The starting design is a 66-residue, three-helix minibinder that sits against a bacterial redoxin domain-containing protein, mainly through its third helix and the preceding loop. All structures and effects described here come from computation, not experiment.

Target: MAQLPGIDVKLIRLNPEWSVENAASTALEQNLSIGEFSGKRLIITLPGAGGFCNKEFDQVKDNMDKFKGAGADEVIVVVGTDILSNAGRGLPNLFQDPDLEFAKANSLQLDGVRSRYLHRAVIAVDADGNEVNRETADLLGCRTVDALVGVAQKAFG

Starting binder: QEDPEFAALRKLLKAVLKKAKGMSPEDQKKALEKVAKKFMKENGDEIVFDYEDVLLLIEEILELMQ

Predicted complex (target, then binder):
């Protein structure tokens, strides 16, 4: 098994500690890498915009207990679109890959006219930071909860 | 498995592009956009995908069928 490519790439999430009251002293955005999380990590990547993505965000949010039940200590969603445009998704670990550096490290950046998009993948990473399982899917489609959970079950079960 | 309505649109757009082979690339794109907008209007709120997804499909079709 090999370490997850791009495990140290900094990704952007909205700072959960930020408020109007502390805005002068607290950054709105945080930079964290996958490597800064502990335990078994299920990483779900997608472009971040469009109807298929909207459905996937809701599916992950609404089925978090199934991902945790499959052995994921953390469920981390990575998008190519701006983090502010995804602020209301209800996902605690939703990150932007701001220069697609995580995508590039994992061969998840598409070619040609689609090069500004992040490929749909689900990657299971063990507690040591090693990739255990990965599946990719078409850009223009919506993965099922069962397919995503299945990747975690195979890796962590 | 591909969404059934999206698969239907993909098939329709491929057929339209075949008929538009003699047109300029810009006119081919316009023809695909027109057909896609009509499809979206006729299928309303029953579809999961939106026009942003459709624009990506159009670019995919134009790239692959060149």
């Amino acid at each position: 098994m090999a370490q997850l490519p791009g495990i140290d790439v900094k990704l952007i999430r909205l700072n959960p500690e930020w408020s109007v009251e502390n805005a002068a002293s607290t950054a709105l955005e945080q930079n964290l890498s996958i490597g800064e999380f502990s335990g078994k990590r299920l990483i779900i990547t997608l472009p971040g915009a469009g109807g298929f993505c909207n459905k996937e965000f809701d599916q992950v949010k609404d089925n978090m207990d199934k991902f945790k039940g499959a052995g994921a200590d953390e469920v981390i969603v990575v998008v190519g679109t701006d983090i502010l445009s995804n602020a209301g998704r209800g996902l605690p670990n939703l990150f932007q890959d701001p220069d697609l550096e995580f995508a590039k490290a994992n061969s998840l950046q598409l070619d040609g006219v689609r090069s500004r998009y992040l490929h749909r993948a689900v990657i299971a990473v063990d507690a040591d930071g090693n990739e255990v399982n990965r599946e990719t899917a078409d850009l223009l489609g919506c993965r099922t909860v069962d397919a995503l959970v299945g990747v975690a079950q195979k890796a962590f079960g | 498995q591909e969404d059934p309505e999206f698969a239907a649109l993909r098939k329709l757009l491929k057929a339209v592009l075949k008929k538009a082979k003699g047109m300029s690339p810009e006119d081919q794109k316009k023809a695909l956009e027109k057909v896609a907008k009509k499809f979206m209007k006729e299928n309303g709120d029953e579809i999961v995908f939106d026009y942003e997804d459709v624009l990506l499909l159009i670019e995919e079709i134009l790239e692959l069928m060149q």

The binder's Phe6 in helix 1, loop residues Val48 and Phe49, and Asp53 in helix 3 gather around target Phe52. Binder Asp50 and Asp53 hydrogen-bond to the backbone of target Gly51. Further along helix 3, Leu56 rests on target Tyr117 and Leu140, and Glu63 forms a salt bridge with target Arg114. Each variant makes swaps in the running best, initially this design.

## Variant 1

The swaps p.Asp50Glu, p.Leu56Ala and p.Glu63Arg are predicted to destabilize the complex. No reliable pose emerges, so only the old contacts offer clues. Glutamate may overreach the backbone of target Gly51, alanine offers little to target Tyr117 and Leu140, and arginine would repel target Arg114. Any of these could be responsible.

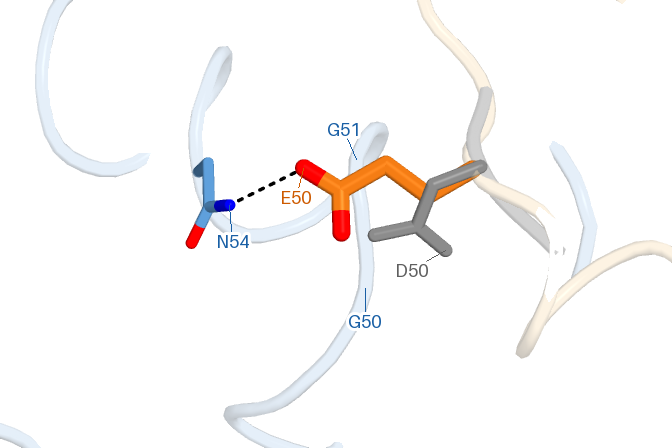
The p.Asp50Glu swap, with the old side chain gray, the new one orange, and target Gly50, Gly51 and Asn54 blue. In every panel, a dashed line is a polar contact in that particular model; the text follows the consensus of the predictions, so the two can differ.

## Variant 2

In helix 3, p.Glu52Ala leaves predicted affinity essentially unchanged and is not kept. The glutamate lies against target Ala49, whereas alanine only grazes target Gly50, suggesting that the long acidic side chain contributes little.

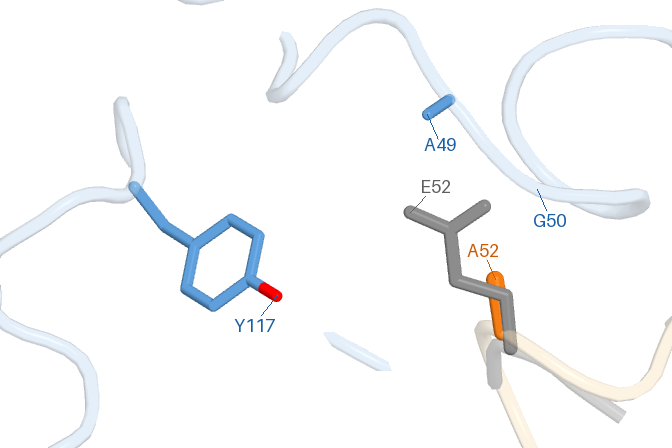
The p.Glu52Ala swap beside target Ala49, Gly50 and Tyr117.

## Variant 3

With p.Leu56Ile in helix 3, the modelled interface improves, giving a new running best. Isoleucine covers target Tyr117 and Leu140 as leucine does, but branches closer to the backbone. That shape may seat the helix better: binder Glu52 and Asp53 gain hydrogen bonds to the backbones of target Gly50 and Phe52, respectively, and binder Glu59 gains a salt bridge to target Arg116.

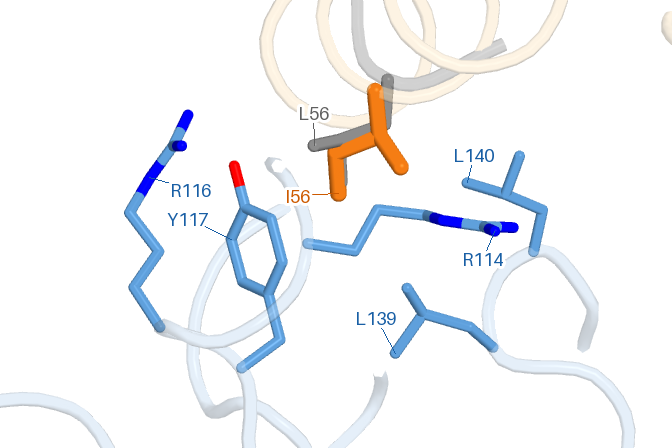
The p.Leu56Ile swap among target Arg114, Arg116, Tyr117, Leu139 and Leu140.

## Variant 4

Combining p.Phe6Leu and p.Val48Ile has no clear effect on predicted stability, so neither is retained. Both new side chains still meet target Phe52, and binder Leu6 keeps target Leu140, but Ile48 loses target Lys55. The newly gained hydrogen bonds from binder Glu52 and Asp53 also disappear, at no evident net cost.

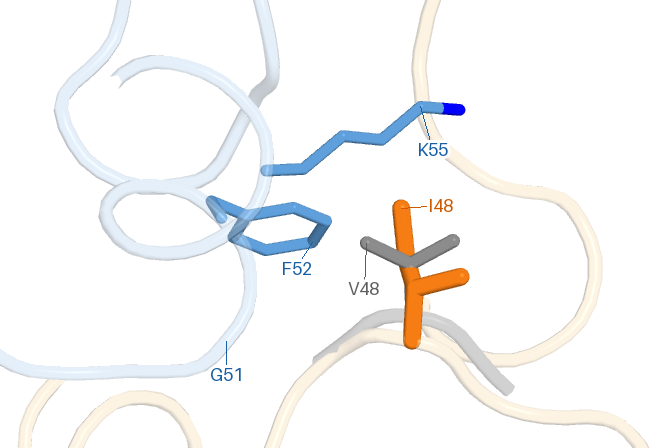
The p.Val48Ile swap near target Gly51, Phe52 and Lys55.

## Variant 5

Together, p.Val48Gln, p.Asp50Ile and p.Asp53Tyr are expected to reduce affinity sharply. The binder can no longer be placed with confidence. Its aspartates had bonded to the target backbone at Gly51 and Phe52, a job that isoleucine's side chain cannot do and tyrosine is probably too bulky for. Glutamine also makes a hydrophobic contact polar, so the blame cannot be assigned to one swap.

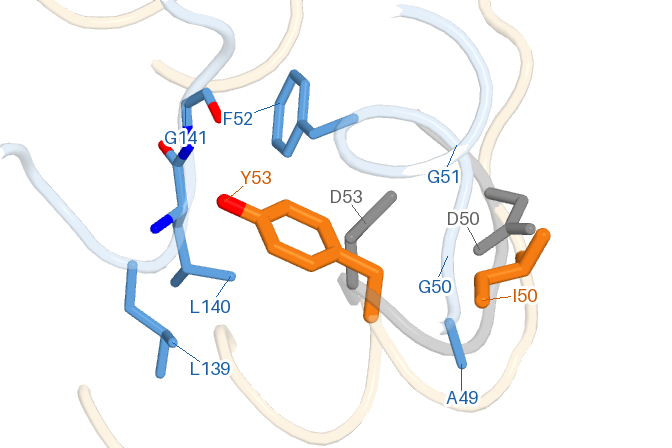
The p.Asp53Tyr and p.Asp50Ile swaps, laid onto the earlier design's pose, near target Gly50, Gly51, Phe52 and Leu140.

## Variant 6

The helix 1 swap p.Glu5Ala leaves the modelled interface about as good as before and is set aside. Neither side chain makes lasting contact with the target, which fits the indifference.

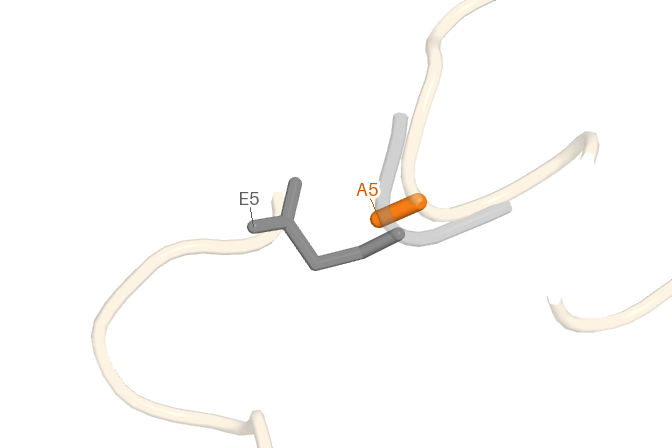
The p.Glu5Ala swap, with no target residue near enough to draw.

## Variant 7

On its own, p.Val48Ile is predicted to be neutral, and valine stays. Both residues lie against target Phe52 and Lys55, so the loop seems to accommodate an extra methyl group without profiting from it.

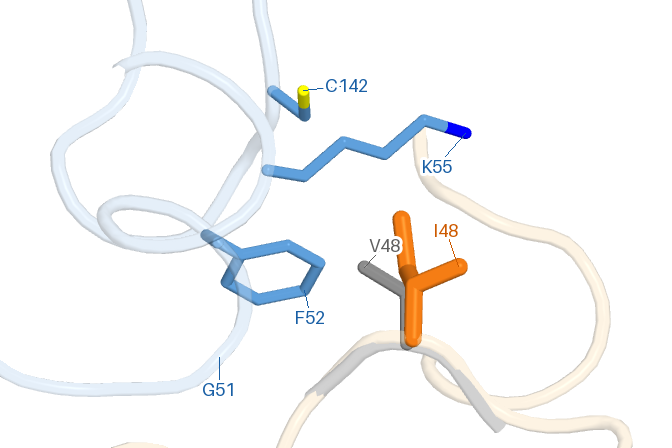
The p.Val48Ile swap with target Gly51, Phe52, Lys55 and Cys142.

## Variant 8

The pair p.Phe6Leu and p.Leu55Lys is predicted to stabilize the complex and joins the running best. Leu6 preserves the contacts with target Phe52 and Leu140, so an aromatic ring appears unnecessary. Position 55 in helix 3 engages the target neither before nor after. Binder Glu60 now leans on target Arg114, while binder Glu52 trades its hydrogen bond to target Gly50 for simple packing. Which swap brings the gain is unresolved.

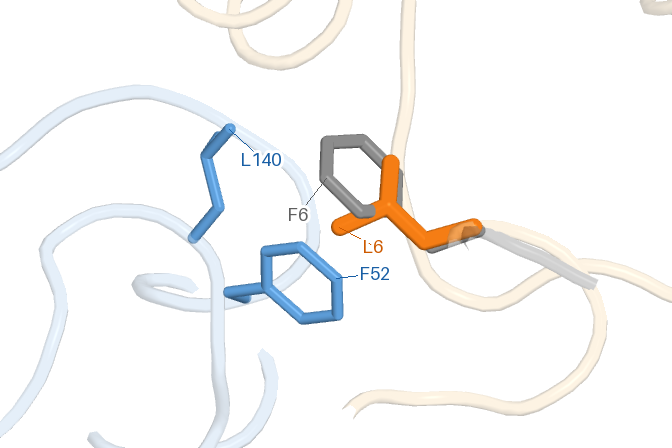
The p.Phe6Leu swap beside target Phe52 and Leu140.

## Variant 9

With p.Ile47Leu and p.Glu60Gln, the modelled interface deteriorates markedly. Loop position 47 has no stable target contact either way. In helix 3, Glu60 had both packed and paired its charge with target Arg114, whereas neutral glutamine merely brushes target Leu140. Binder Glu59 also loses its bridge to target Arg116, and a new hydrogen bond from binder Glu52 to target Tyr117 apparently cannot compensate.

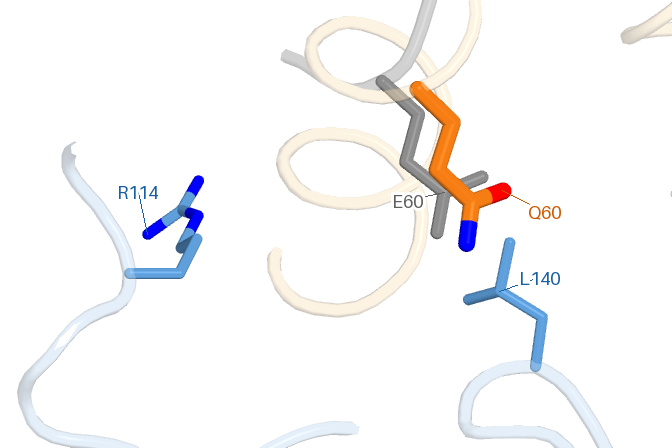
The p.Glu60Gln swap near target Arg114 and Leu140.

## Variant 10

The single swap p.Glu60Asn is predicted to destabilize the complex severely. Asparagine is shorter and uncharged, so it presumably gives up the hold on target Arg114, although there is no trustworthy pose to inspect.

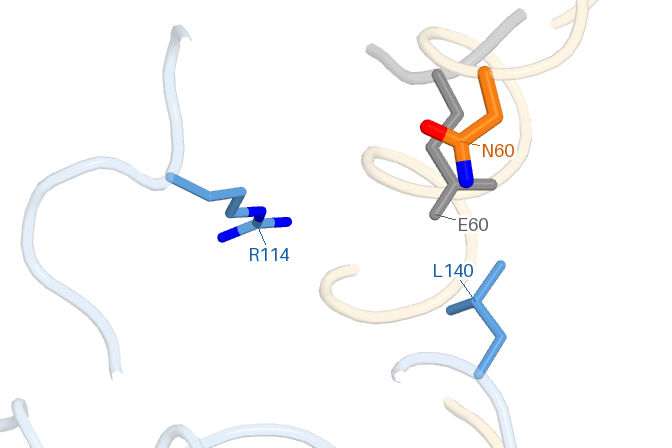
The p.Glu60Asn swap with target Arg114 and Leu140.

## Variant 11

The swaps p.Gln1Ser, p.Glu5Ala and p.Ile47Leu are expected to enhance affinity, and all are carried forward. They sit at the N-terminus, in helix 1 and in the loop before helix 3. None touches the target consistently, before or after, so the contacts do not explain the gain.

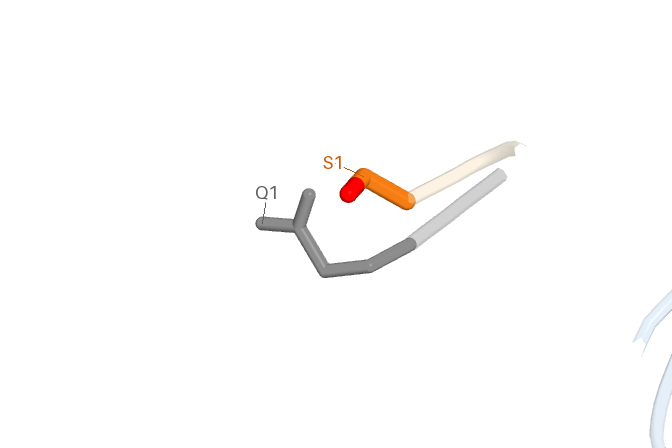
The p.Gln1Ser swap, with no target residue within drawing range.

## Variant 12

Made alone, p.Glu60Gln is expected to reduce affinity greatly. The salt bridge to target Arg114 gives way to glancing contacts with target Arg114, Leu139 and Leu140. Neighbouring binder Glu59 also loses its links to target Arg116 and Tyr117. Since glutamine is nearly the size of glutamate, the missing charge is the likely cause.

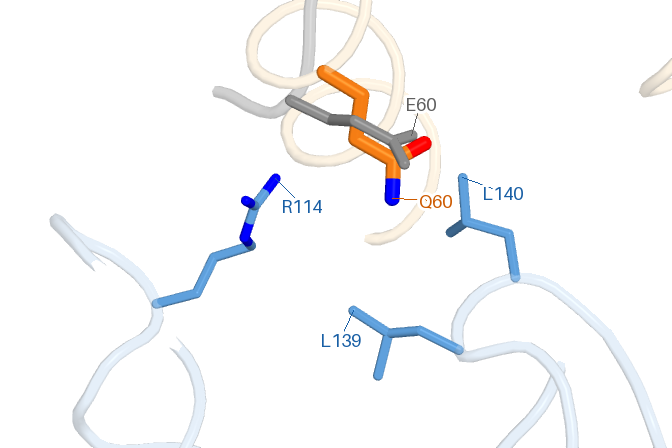
The p.Glu60Gln swap among target Arg114, Leu139 and Leu140.

## Variant 13

When p.Leu17Phe and p.Val35Ala accompany p.Glu60Gln, the modelled interface deteriorates. Positions 17 and 35, in helices 1 and 2, make no persistent target contact. Gln60 again lacks the bridge to target Arg114, but binder Glu59 switches to that arginine from target Arg116 and Tyr117, and binder Ile56 also reaches it. The substitute bridge may be why the loss is smaller.

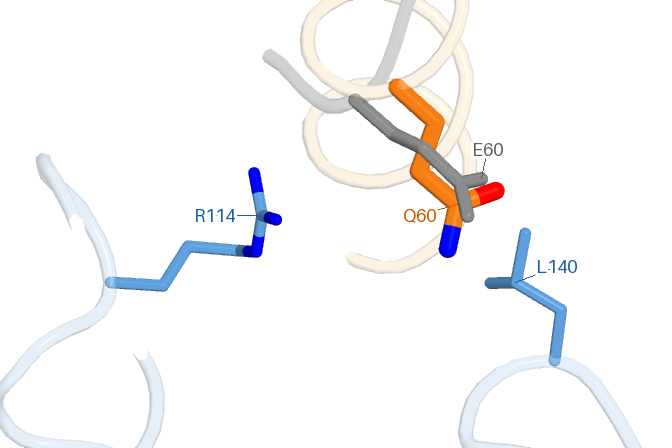
The p.Glu60Gln swap beside target Arg114 and Leu140.

## Variant 14

Pairing p.Glu26Ala with p.Glu60Gln is predicted to destabilize the complex strongly. Position 26 in helix 2 has no regular target partner. Gln60 only skims target Leu140, and binder Glu59 again releases target Arg116 and Tyr117. Binder Ile56 picks up target Arg114, but no replacement salt bridge forms.

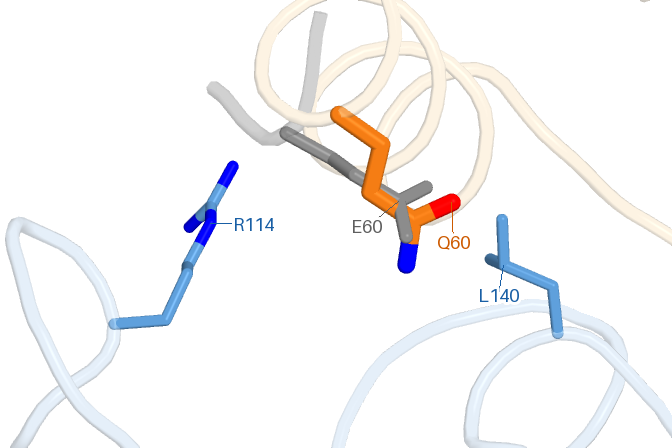
Target Arg114 and Leu140 alongside the p.Glu60Gln swap.

## Variant 15

With p.Arg10Phe, p.Glu52Gln and p.Glu60Leu, predicted affinity holds roughly level, and the running best stands. Phe10 in helix 1 drops a faint contact with target Leu140, and Gln52 still rests on target Gly50. Binder positions 60 and 63 both lose their bridges to target Arg114, yet Leu60 lies against target Val113 and Arg114. Hydrophobic packing may replace charge pairing here in a way the amides cannot, though the other swaps could contribute.

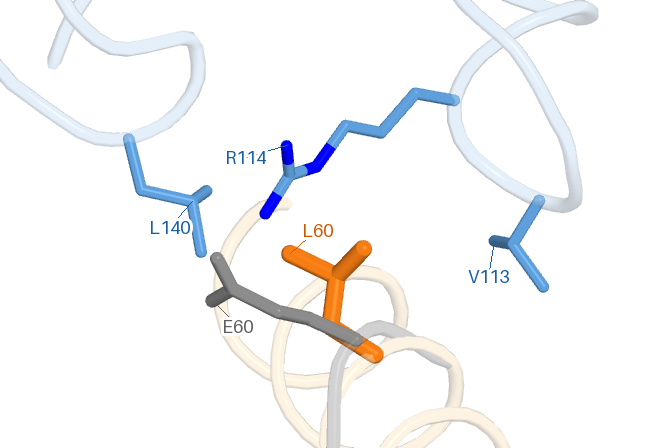
The p.Glu60Leu swap near target Val113, Arg114 and Leu140.

## Variant 16

The swaps p.Glu46Lys in helix 2 and p.Leu64Gln in helix 3 make no appreciable difference to computed stability and are not adopted. Neither position engages the target, and binder Ile56 loses contact with target Leu139 without apparent penalty.

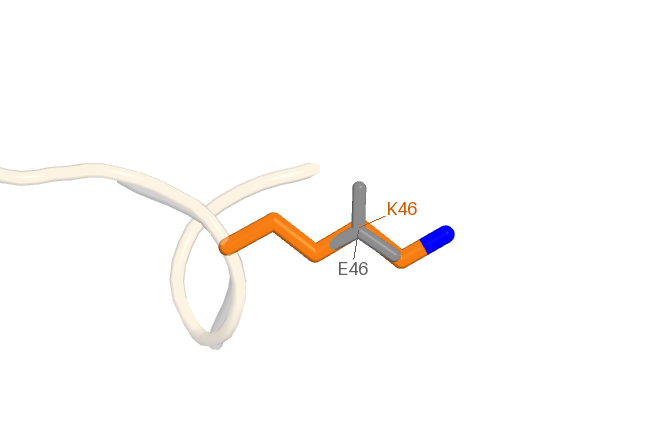
The p.Glu46Lys swap, with no target residue close enough to show.

## Variant 17

The combination of p.Lys14Gln, p.Glu60Asp, p.Leu62Ile and p.Leu64Gln is expected to enhance affinity and becomes the running best. Only position 60 contacts the target, where the shorter aspartate gives up packing against target Arg114 but keeps the salt bridge. Set beside the asparagine result, this suggests that charge matters more than length. Binder Glu63 loses its bridge to that arginine, and binder Glu59 its hydrogen bond to target Tyr117, so the contacts do not account for the gain, and no single swap can be credited.

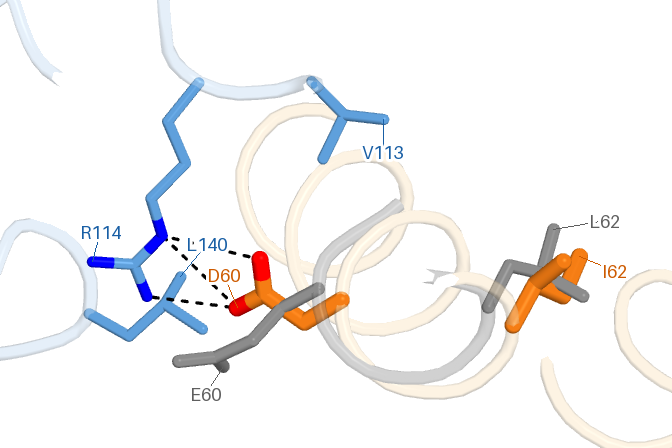
The p.Glu60Asp and p.Leu62Ile swaps with target Val113, Arg114 and Leu140.

## Variant 18

With p.Leu32Gln, p.Val48Ile, p.Glu52Ala and p.Met65Leu, the modelled interface deteriorates. Ile48 retains target Phe52 and Lys55, while Ala52 only grazes target Ala49 and Gly50, and each was neutral alone in earlier designs. Positions 32 and 65 lack stable target contacts, though a polar residue at 32 might unsettle helix 2. Binder Lys55 now approaches target Arg116, so repulsion is another possibility.

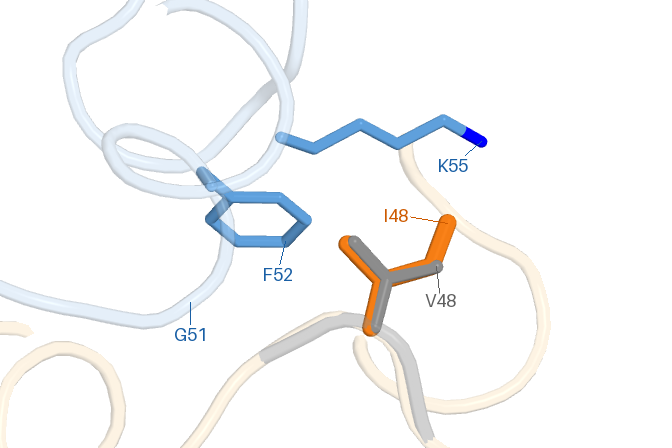
The p.Val48Ile swap beside target Gly51, Phe52 and Lys55.

## Variant 19

The swaps p.Arg10Asn, p.Val48Ile, p.Glu59Tyr and p.Glu63Tyr are predicted to destabilize the complex substantially. Asn10 loses a marginal contact with target Leu140, and Ile48 keeps valine's partners. Tyr59 lies on target Val113 and Arg114 but forfeits the bridge to target Arg116, while Tyr63 abandons both the packing and the backbone hydrogen bond with target Val113. Losing these glutamates is the likeliest explanation, although neither swap is tested alone.

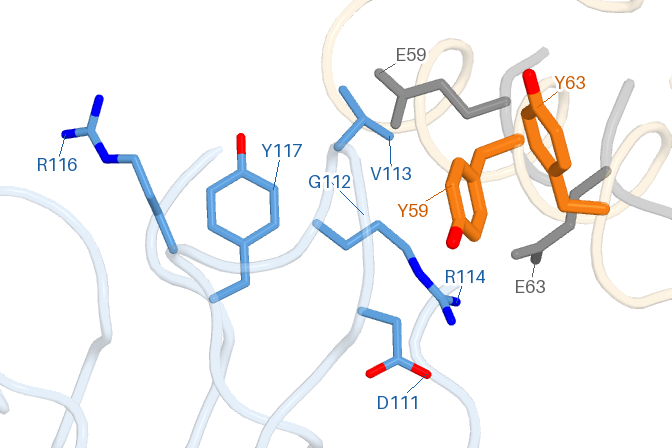
The p.Glu59Tyr and p.Glu63Tyr swaps near target Val113, Arg114, Arg116 and Tyr117.

## What this target wants

The best design overall is variant 17, which also inherits the swaps of variants 3, 8 and 11. It has a confidently modelled interface and is predicted to form a far more stable complex than the starting design.

Final binder: SEDPALAALRKLLQAVLKKAKGMSPEDQKKALEKVAKKFMKENGDELVFDYEDVKILIEDIIEQMQ

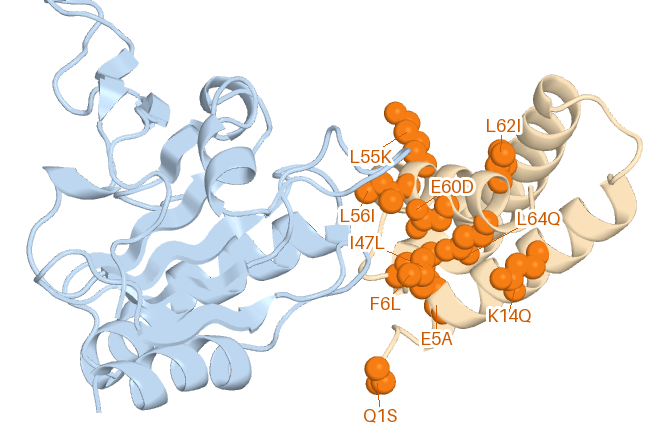
The final complex, with the target pale blue, the binder pale orange, and side chains that differ from the start as orange spheres.

The predictions favor hydrophobic cover for target Phe52, Tyr117 and Leu140, supplied by binder Leu6, Val48, Phe49, Ile56 and Leu57. Isoleucine is preferred to leucine at 56, while 48 accepts valine or isoleucine. They also favor keeping the compact aspartates at binder positions 50 and 53, which hydrogen-bond to the target backbone around Gly51.

Facing the target loop that carries Val113, Arg114 and Arg116, the favored surface on helix 3 is acidic. Binder Glu59 pairs with target Arg116, aspartate or glutamate at 60 pairs with target Arg114, and Glu63 bonds to the backbone of target Val113. Leucine at 60 is tolerated in one combination.

The clearest thing to avoid is a neutral amide at 60. Combined swaps also argue against tyrosines at 59 and 63, bulky replacements for the aspartates at 50 and 53, and a small residue at 56 alongside a positive one at 63. Positions without direct contacts deserve attention too, since they can shift predicted affinity in ways the interface alone does not reveal.